Engineer: The target is ribosomal silencing factor RsfS from Membranihabitans: MQAKLREKVEYQREELNNFIVDSLQDSKAKDIVKFDLRNLQTPPTDFFIICEADSVTHVKAIAEHVEKDLKVDFHLLPANTDGKNNATWIALDYFTTIVHVFLRETREFYNLEGLWRDAAITEYDNE

The starting nanobody, numbered sequentially, is: QVQLVESGGGSVQAGGSLRLSCAASGKISDDDTMGWFRQAPGKEREGVAALLKRIGKTYYADSVKGRFTVSLDNAKNTVYLQMNSLKPEDTALYYCAALESYIEFLRGGGDSGYWGQGTQVTVSA

Computed backbone of the complex, before any changes:
């Protein structure tokens, strides 16, 4: 019973993350990367999904698009959101996964990839 | 109130194709997920294909990826499942469902939504 429940929960995490990536691709986010943090010591969450856009307007649009898709099709609202006003970096906290939408220059500056370099990384195609 | 009626089932040899139809009586909500499910004797019902009407996205079970295609004809209010390269393990009673969301499809459809009565697909070796 516990093994079957864990398998079902793991399936839902993978389907959630795949749906988020699809939503990001649909909204034309660039350079989408997923960080699997589960094997790190004291990880802040299970996954980061990180992407970028070339303008603050596009960063806002991506975040809104992801929020709508998850609300309608997963009945899922973020536990927390941050950065929407300035929109150089928007974070959407979906419990097991935090989505980070960056203005490109802001992504380079904060270098989350370097900070979390020990995570298992998946890169996704643009478009 | 929506009623769903499946058709197009039958017997076919392995490697063959069938096209299932699901005619809806009434408006399918733009937020609905149209799902195809199947149940073989003694097995749990499983989702095989989903179409998210609002965004036009389709999702497939791994066992049918590349072989099955789900589509919607809005003018005819009909959902299709094109099944190619059929295998004996595809033998099952196939159901169409209109579900409130994609998460309901991932949960096996549950007890909610509108369901058809099913159409039998039999694939012989």
């Amino acid at each position: 019973m516990q093994a079957k429940l864990r398998e079902k929960v793991e399936y839902q995490r993978e389907e959630l993350n795949n749906f988020i990536v699809d939503s990001l691709q649909d909204s034309k986010a660039k350079d989408i990367v997923k960080f699997d943090l589960r094997n790190l010591q004291t990880p802040p969450t299970d996954f980061f999904i990180i992407c970028e856009a070339d303008s603050v307007t596009h960063v806002k649009a991506i975040a809104e698009h992801v929020e709508k898709d998850l609300k309608v099709d997963f009945h899922l609202l973020p536990a927390n959101t941050d950065g929407k006003n300035n929109a150089t970096w928007i974070a959407l906290d979906y419990f097991t996964t935090i989505v980070h939408v960056f203005l490109r220059e802001t992504r380079e500056f904060y270098n989350l990839e370097g900070l979390w370099r020990d995570a298992a990384i998946t890169e996704y195609d643009n478009e | 109130q929506v009623q769903l009626v499946e058709s197009g089932g039958g017997s076919v040899q392995a490697g063959g194709s069938l096209r299932l139809s699901c005619a809806a009586s009434g408006k399918i909500s733009d937020d609905d997920t149209m799902g195809w499910f199947r149940q073989a004797p003694g097995k749990e019902r499983e989702g095989v294909a989903a179409l998210l009407k609002r965004i036009g996205k389709t999702y497939y079970a791994d066992s049918v990826k590349g072989r099955f295609t789900v589509s919607l004809d809005n003018a005819k209010n009909t959902v299709y499942l094109q099944m190619n390269s059929l295998k004996p393990e595809d033998t099952a009673l196939y159901y169409c469902a209109a579900l409130e969301s994609y998460i309901e499809f991932l949960r096996g459809g549950g007890d909610s939504g509108y369901w058809g009565q099913g159409t039998q697909v039999t694939v012989s070796a």

Analyst: Every structure and binding outcome here is computed, not measured.

Engineer: Before I put E100D with Y102H on the order sheet, does the pair hurt binding?

Analyst: Yes, predicted binding suffers badly, with no reliable pose. In the binder's CDR3, Glu100 only grazes the target, but Tyr102 packs against target Phe19, Asp73 and Phe74 and forms a backbone hydrogen bond with Asp73. Smaller, more polar histidine may cover those aromatic rings poorly, though neither substitution is tested alone.

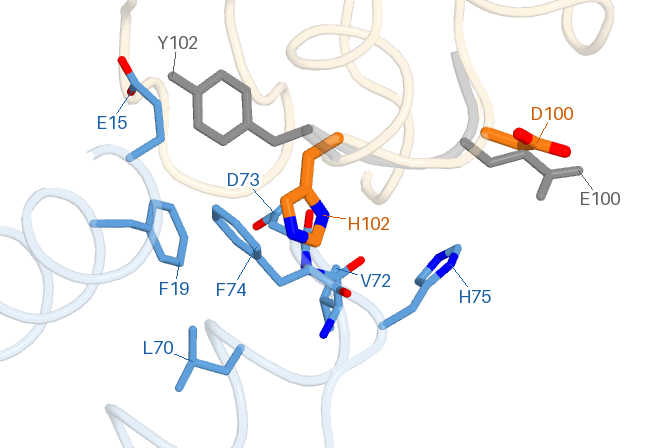
Y102H and E100D on the starting pose, near target Phe19, Asp73 and Phe74, with old side chains gray, new ones orange and target residues blue. Here and below, any dashes link polar atoms that lie close in one sampled model; only those that persist from model to model count as bonds in the text.

Engineer: Were the binder to carry I103L and R107Q, how would it fare?

Analyst: Likely better than the starting design, so this mutant becomes the template. In CDR3, Leu103 keeps isoleucine's backbone hydrogen bond to target Asp73 and its packing against Phe74. Gln107, like the arginine, just brushes target Gln12. These unchanged contacts don't explain the gain.

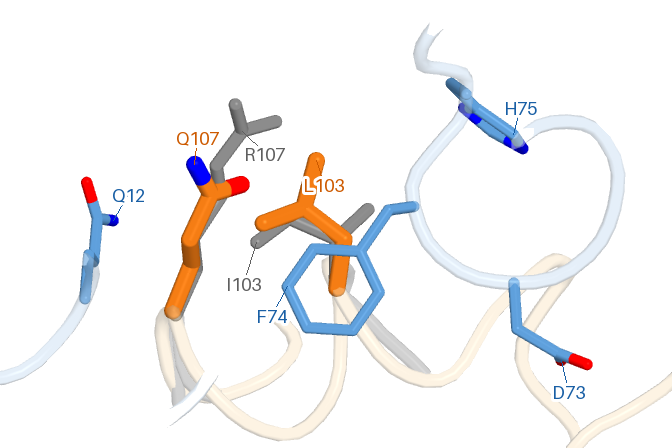
I103L and R107Q beside target Gln12, Asp73 and Phe74.

Engineer: Tell me if K57S with S101G compromises binding.

Analyst: Yes, severely in the prediction, which finds no dependable pose. Serine cannot replace the salt bridge from CDR2's Lys57 to target Asp26. Glycine removes the Ser101 side chain beside target Asp73 and His75, and may loosen CDR3. Either could be responsible.

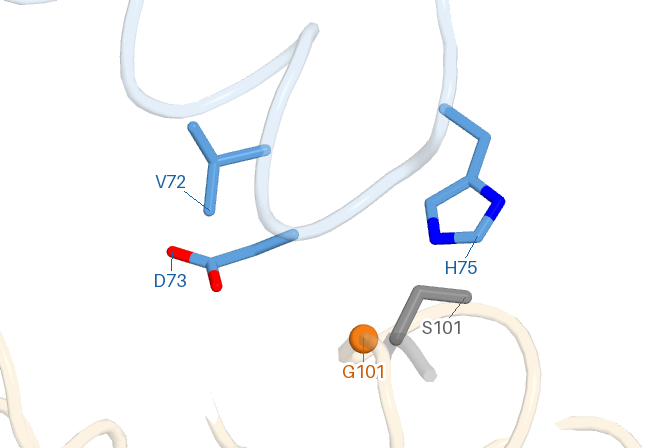
S101G beside target Val72, Asp73 and His75.

Engineer: Explain what S101Y and L103Y do to binding.

Analyst: They are predicted to impair it greatly, leaving the pose uncertain. The binder's Ser101 and Leu103 lie along target Asp73, Phe74 and His75. Two bulky rings together might crowd this stretch and disturb the backbone hydrogen bonding.

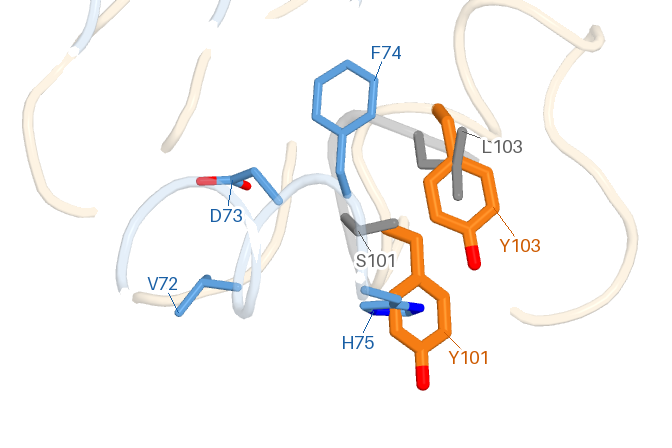
L103Y and S101Y on the template's pose, near target Asp73, Phe74 and His75.

Engineer: Before I order R54I with L106F, would binding suffer?

Analyst: Yes, heavily, and the prediction settles on no clear pose. CDR2's Arg54 sits near the target's like-charged Lys68, but forms salt bridges with Asp69 and Asp73 that isoleucine cannot make. CDR3's Leu106 rests against target Glu15 and Phe74, where phenylalanine may fit poorly.

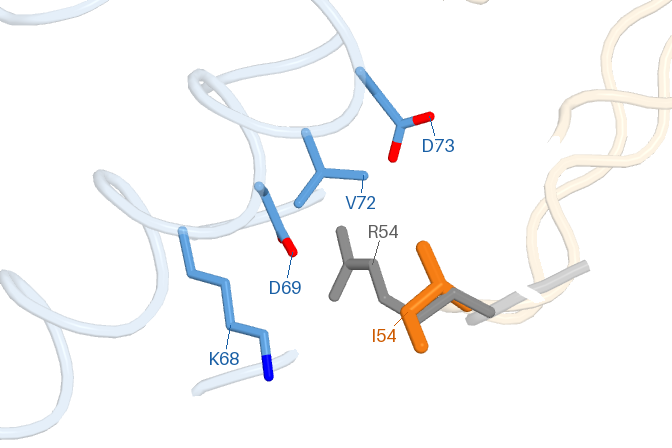
R54I on the template's pose, near target Lys68, Asp69 and Asp73.

Engineer: How would a mutant carrying M34L and K57R compare with the template?

Analyst: Likely better, and it becomes the new template. Binder Arg57 keeps lysine's salt bridge to target Asp26, adds one to Asp69 and packs against Asp22. Its broad guanidinium group plausibly suits these clustered acids. Position 34 in CDR1 makes no lasting target contact with either side chain, though it could contribute indirectly.

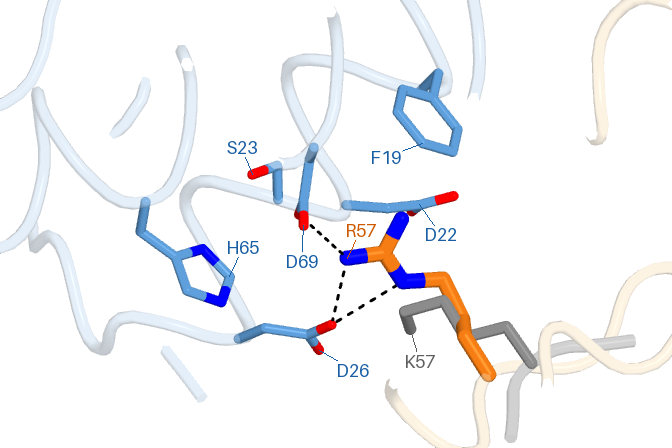
K57R among target Asp22, Asp26 and Asp69.

Engineer: Tell me whether D31V, L52I and Y59F compromise binding.

Analyst: Predicted binding is badly compromised, without a credible pose. CDR1's Asp31 leans on target Val72, and CDR2's Leu52 on Phe19 and Asp73; branching nearer the backbone could upset either fit. Phenylalanine also lacks the hydroxyl that lets binder Tyr59 hydrogen-bond to target Asp22. The effects can't be separated.

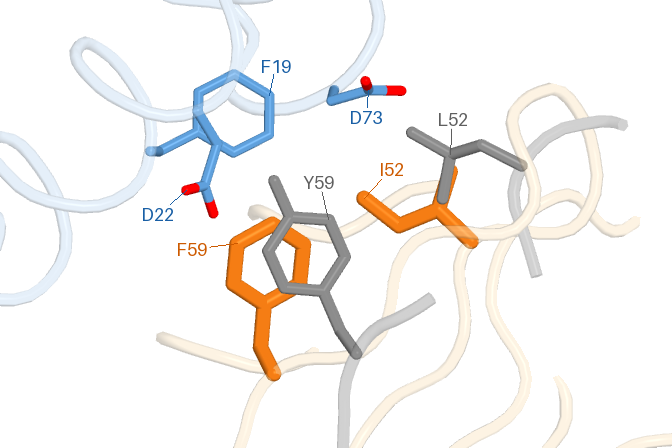
Y59F and L52I beside target Phe19, Asp22 and Asp73.

Engineer: What do I55Y, Y59Q and E104Y do to binding?

Analyst: They sharply impair predicted binding, and no trustworthy pose emerges. The binder's Ile55 and Glu104 only skim target Asp69 and His75, respectively. Glutamine removes the Tyr59 ring that packs against target Phe19 and Asp22, a possible cause, although the added tyrosines could also interfere.

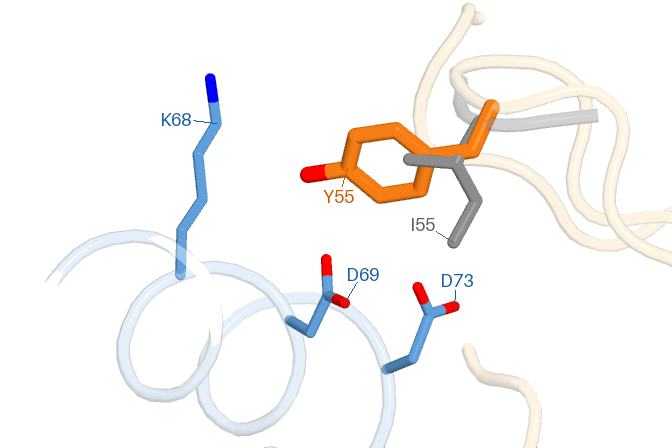
I55Y on the template's pose, near target Lys68, Asp69 and Asp73.

Engineer: Before R54D, Y59R and S101Y go on the order sheet, do they hurt?

Analyst: Yes, predicted binding falls steeply, with the pose unresolved. Aspartate at binder position 54 would face target Asp69 and Asp73, probably turning attraction into repulsion. The mutant also gives up its Tyr59 ring and the serine that, in this template, hydrogen-bonds to target His75.

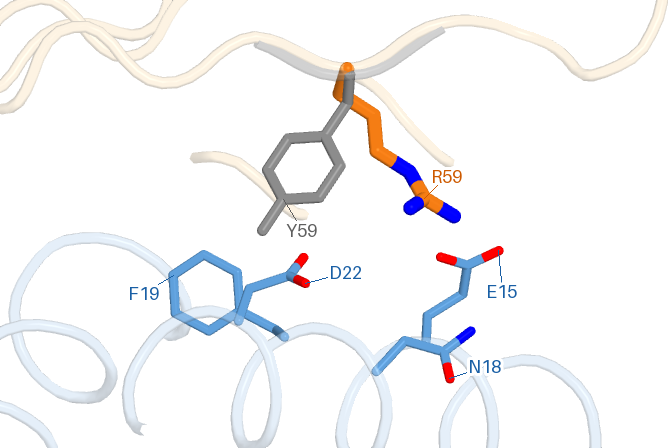
Y59R on the template's pose, near target Phe19 and Asp22.

Engineer: Were the binder to carry D31V and S101Q, how would it do?

Analyst: Likely far worse than the template, with no convincing pose. Glutamine may be too long to reproduce the hydrogen bond from binder Ser101 to target His75. Valine looks reasonable beside target Val72, yet both mutants containing it fare poorly, so it remains suspect too.

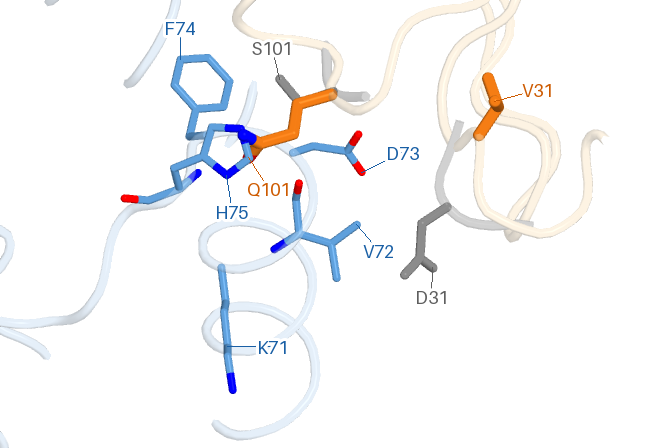
S101Q and D31V on the template's pose, near target Val72, Asp73 and His75.

Engineer: Tell me if I55L, Y59L and Y102V compromise binding.

Analyst: They do, drastically, in a prediction lacking any firm pose. The binder's Ile55 is peripheral, but Tyr59 and Tyr102 both pack against target Phe19. Smaller aliphatic side chains probably leave that ring poorly covered, and leucine cannot keep the hydrogen bond to target Asp22.

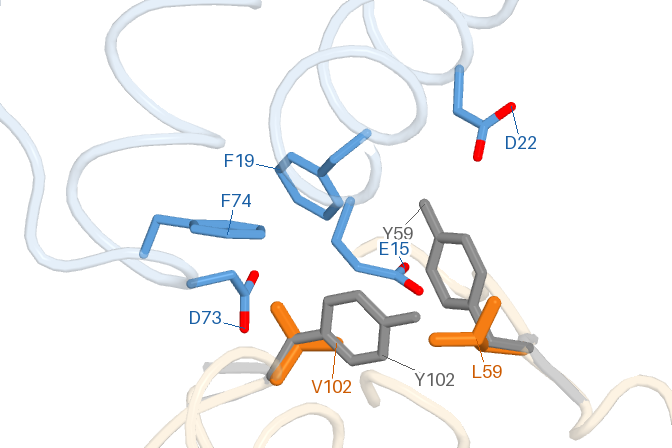
Y102V and Y59L on the template's pose, near target Phe19, Asp22 and Phe74.

Engineer: Explain the effect of L52R, E104R and F105W.

Analyst: They enhance predicted binding, and this mutant becomes the template. Binder Arg52 retains leucine's packing against target Phe19 and Asp73 while adding salt bridges to Asp69 and Asp73. That may drive the gain, but it isn't isolated. Arg104 still only grazes target His75, and position 105 still has no steady contact.

Elsewhere, binder Arg57 trades its Asp69 salt bridge for one with target Asp22 and hydrogen-bonds to that residue's backbone. Leu103 gains packing against target His75, while Arg54 loses it against Val72 and Tyr59 against Phe19.

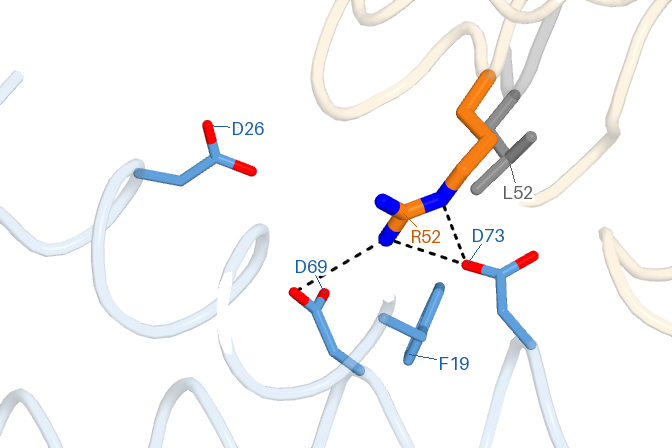
L52R beside target Phe19, Asp69 and Asp73.

Engineer: Before I order S101Y with Y102F, will binding suffer?

Analyst: Yes, predicted binding is worse, though a pose holds. Binder Phe102 preserves the packing against target Phe19, Asp73 and Phe74, along with backbone hydrogen bonding to Asp73. Tyr101 still packs against Asp73 and His75, so a ring can fit here, but serine's hydrogen bond to His75 disappears. Binder Leu103 also loses its His75 packing, and Arg57 its bond to the Asp22 backbone. Those losses plausibly explain the decline.

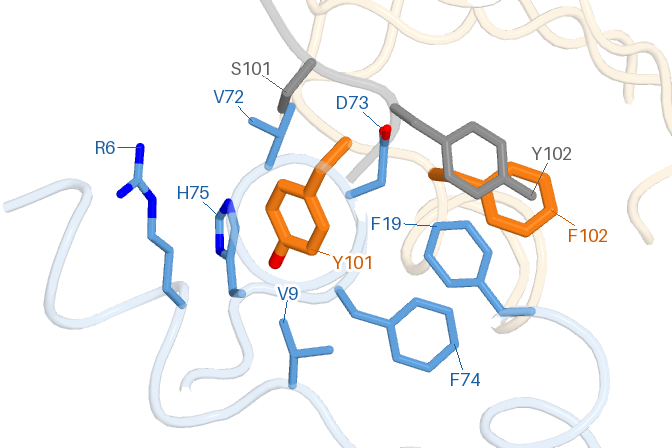
Y102F and S101Y near target Phe19, Asp73, Phe74 and His75.

Engineer: With Y59F and R104V, how would the binder fare?

Analyst: Likely much worse than the template, without an assured pose. Binder Tyr59 now only brushes target Phe19 and Asp22, and Arg104 only His75, so the contacts don't account for this. Losing positive charge near an acidic surface might matter, as might the tyrosine hydroxyl.

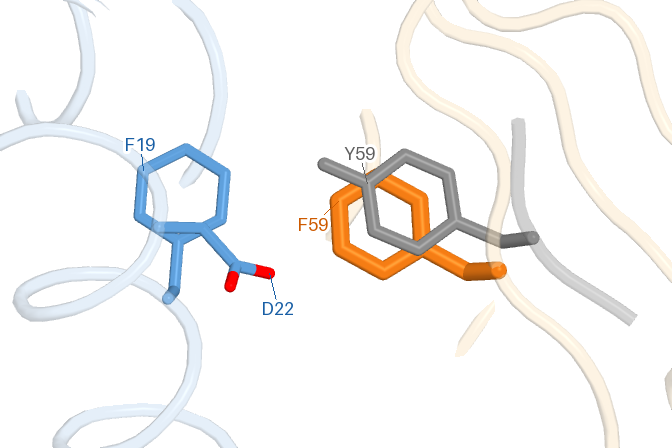
Y59F beside target Phe19 and Asp22.

Engineer: Tell me whether I55V with L106D compromises binding.

Analyst: Yes, predicted binding drops greatly, and no stable pose appears. The binder's Ile55 makes only glancing contact with target Asp26, His65 and Asp69. L106D is the likelier cause, since it replaces hydrophobic packing with a negative charge beside target Glu15 and Phe74.

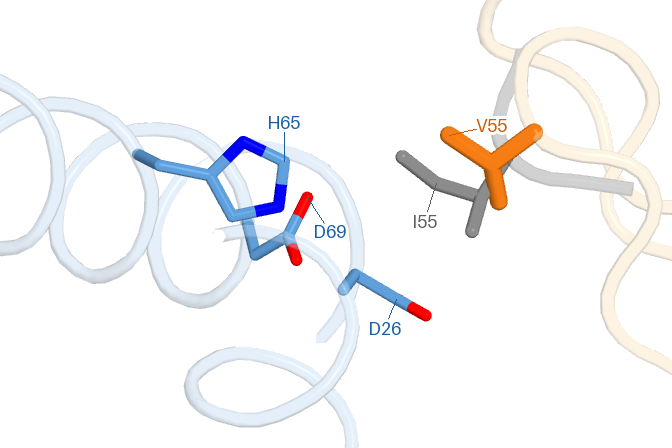
I55V on the template's pose, near target Asp26, His65 and Asp69.

Engineer: Which design comes out best overall?

Analyst: The one carrying M34L, L52R, K57R, I103L, E104R, F105W and R107Q. It has a confidently modelled interface and is predicted to bind far better than the start: QVQLVESGGGSVQAGGSLRLSCAASGKISDDDTLGWFRQAPGKEREGVAALRKRIGRTYYADSVKGRFTVSLDNAKNTVYLQMNSLKPEDTALYYCAALESYLRWLQGGGDSGYWGQGTQVTVSA

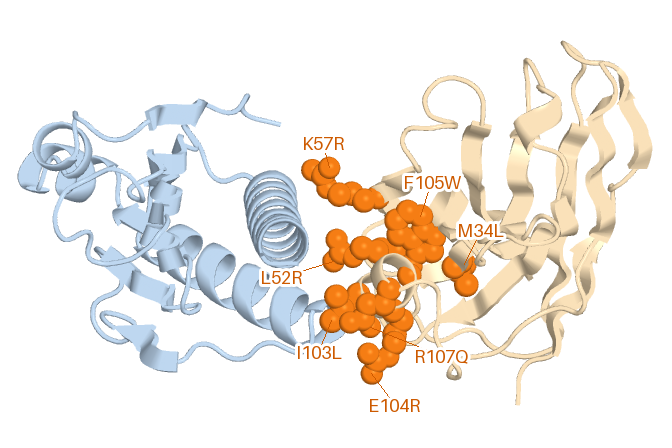
The final complex, with the target pale blue, the binder pale orange and side chains that differ from the start as orange spheres.

Engineer: What does this target want from a binder?

Analyst: The predictions favor positive charge in CDR2, with Arg52 and Arg54 facing target Asp69 and Asp73, and Arg57 reaching Asp22, Asp26 and Glu127. In CDR3, they favor a small hydrogen-bonding serine at 101 beside target His75, an aromatic Tyr102 against Phe19 and Phe74, and leucines at 103 and 106 against Phe74. The backbone at 102 and 103 hydrogen-bonds to target Asp73, while CDR1's Asp31 rests on Val72.

They disfavor mutants that strip charge from binder position 54 or 57, put acids at 54 or 106, replace Ser101 or Tyr59, or make 102 small or more polar. Since the substitutions always come in groups, each preference is an inference.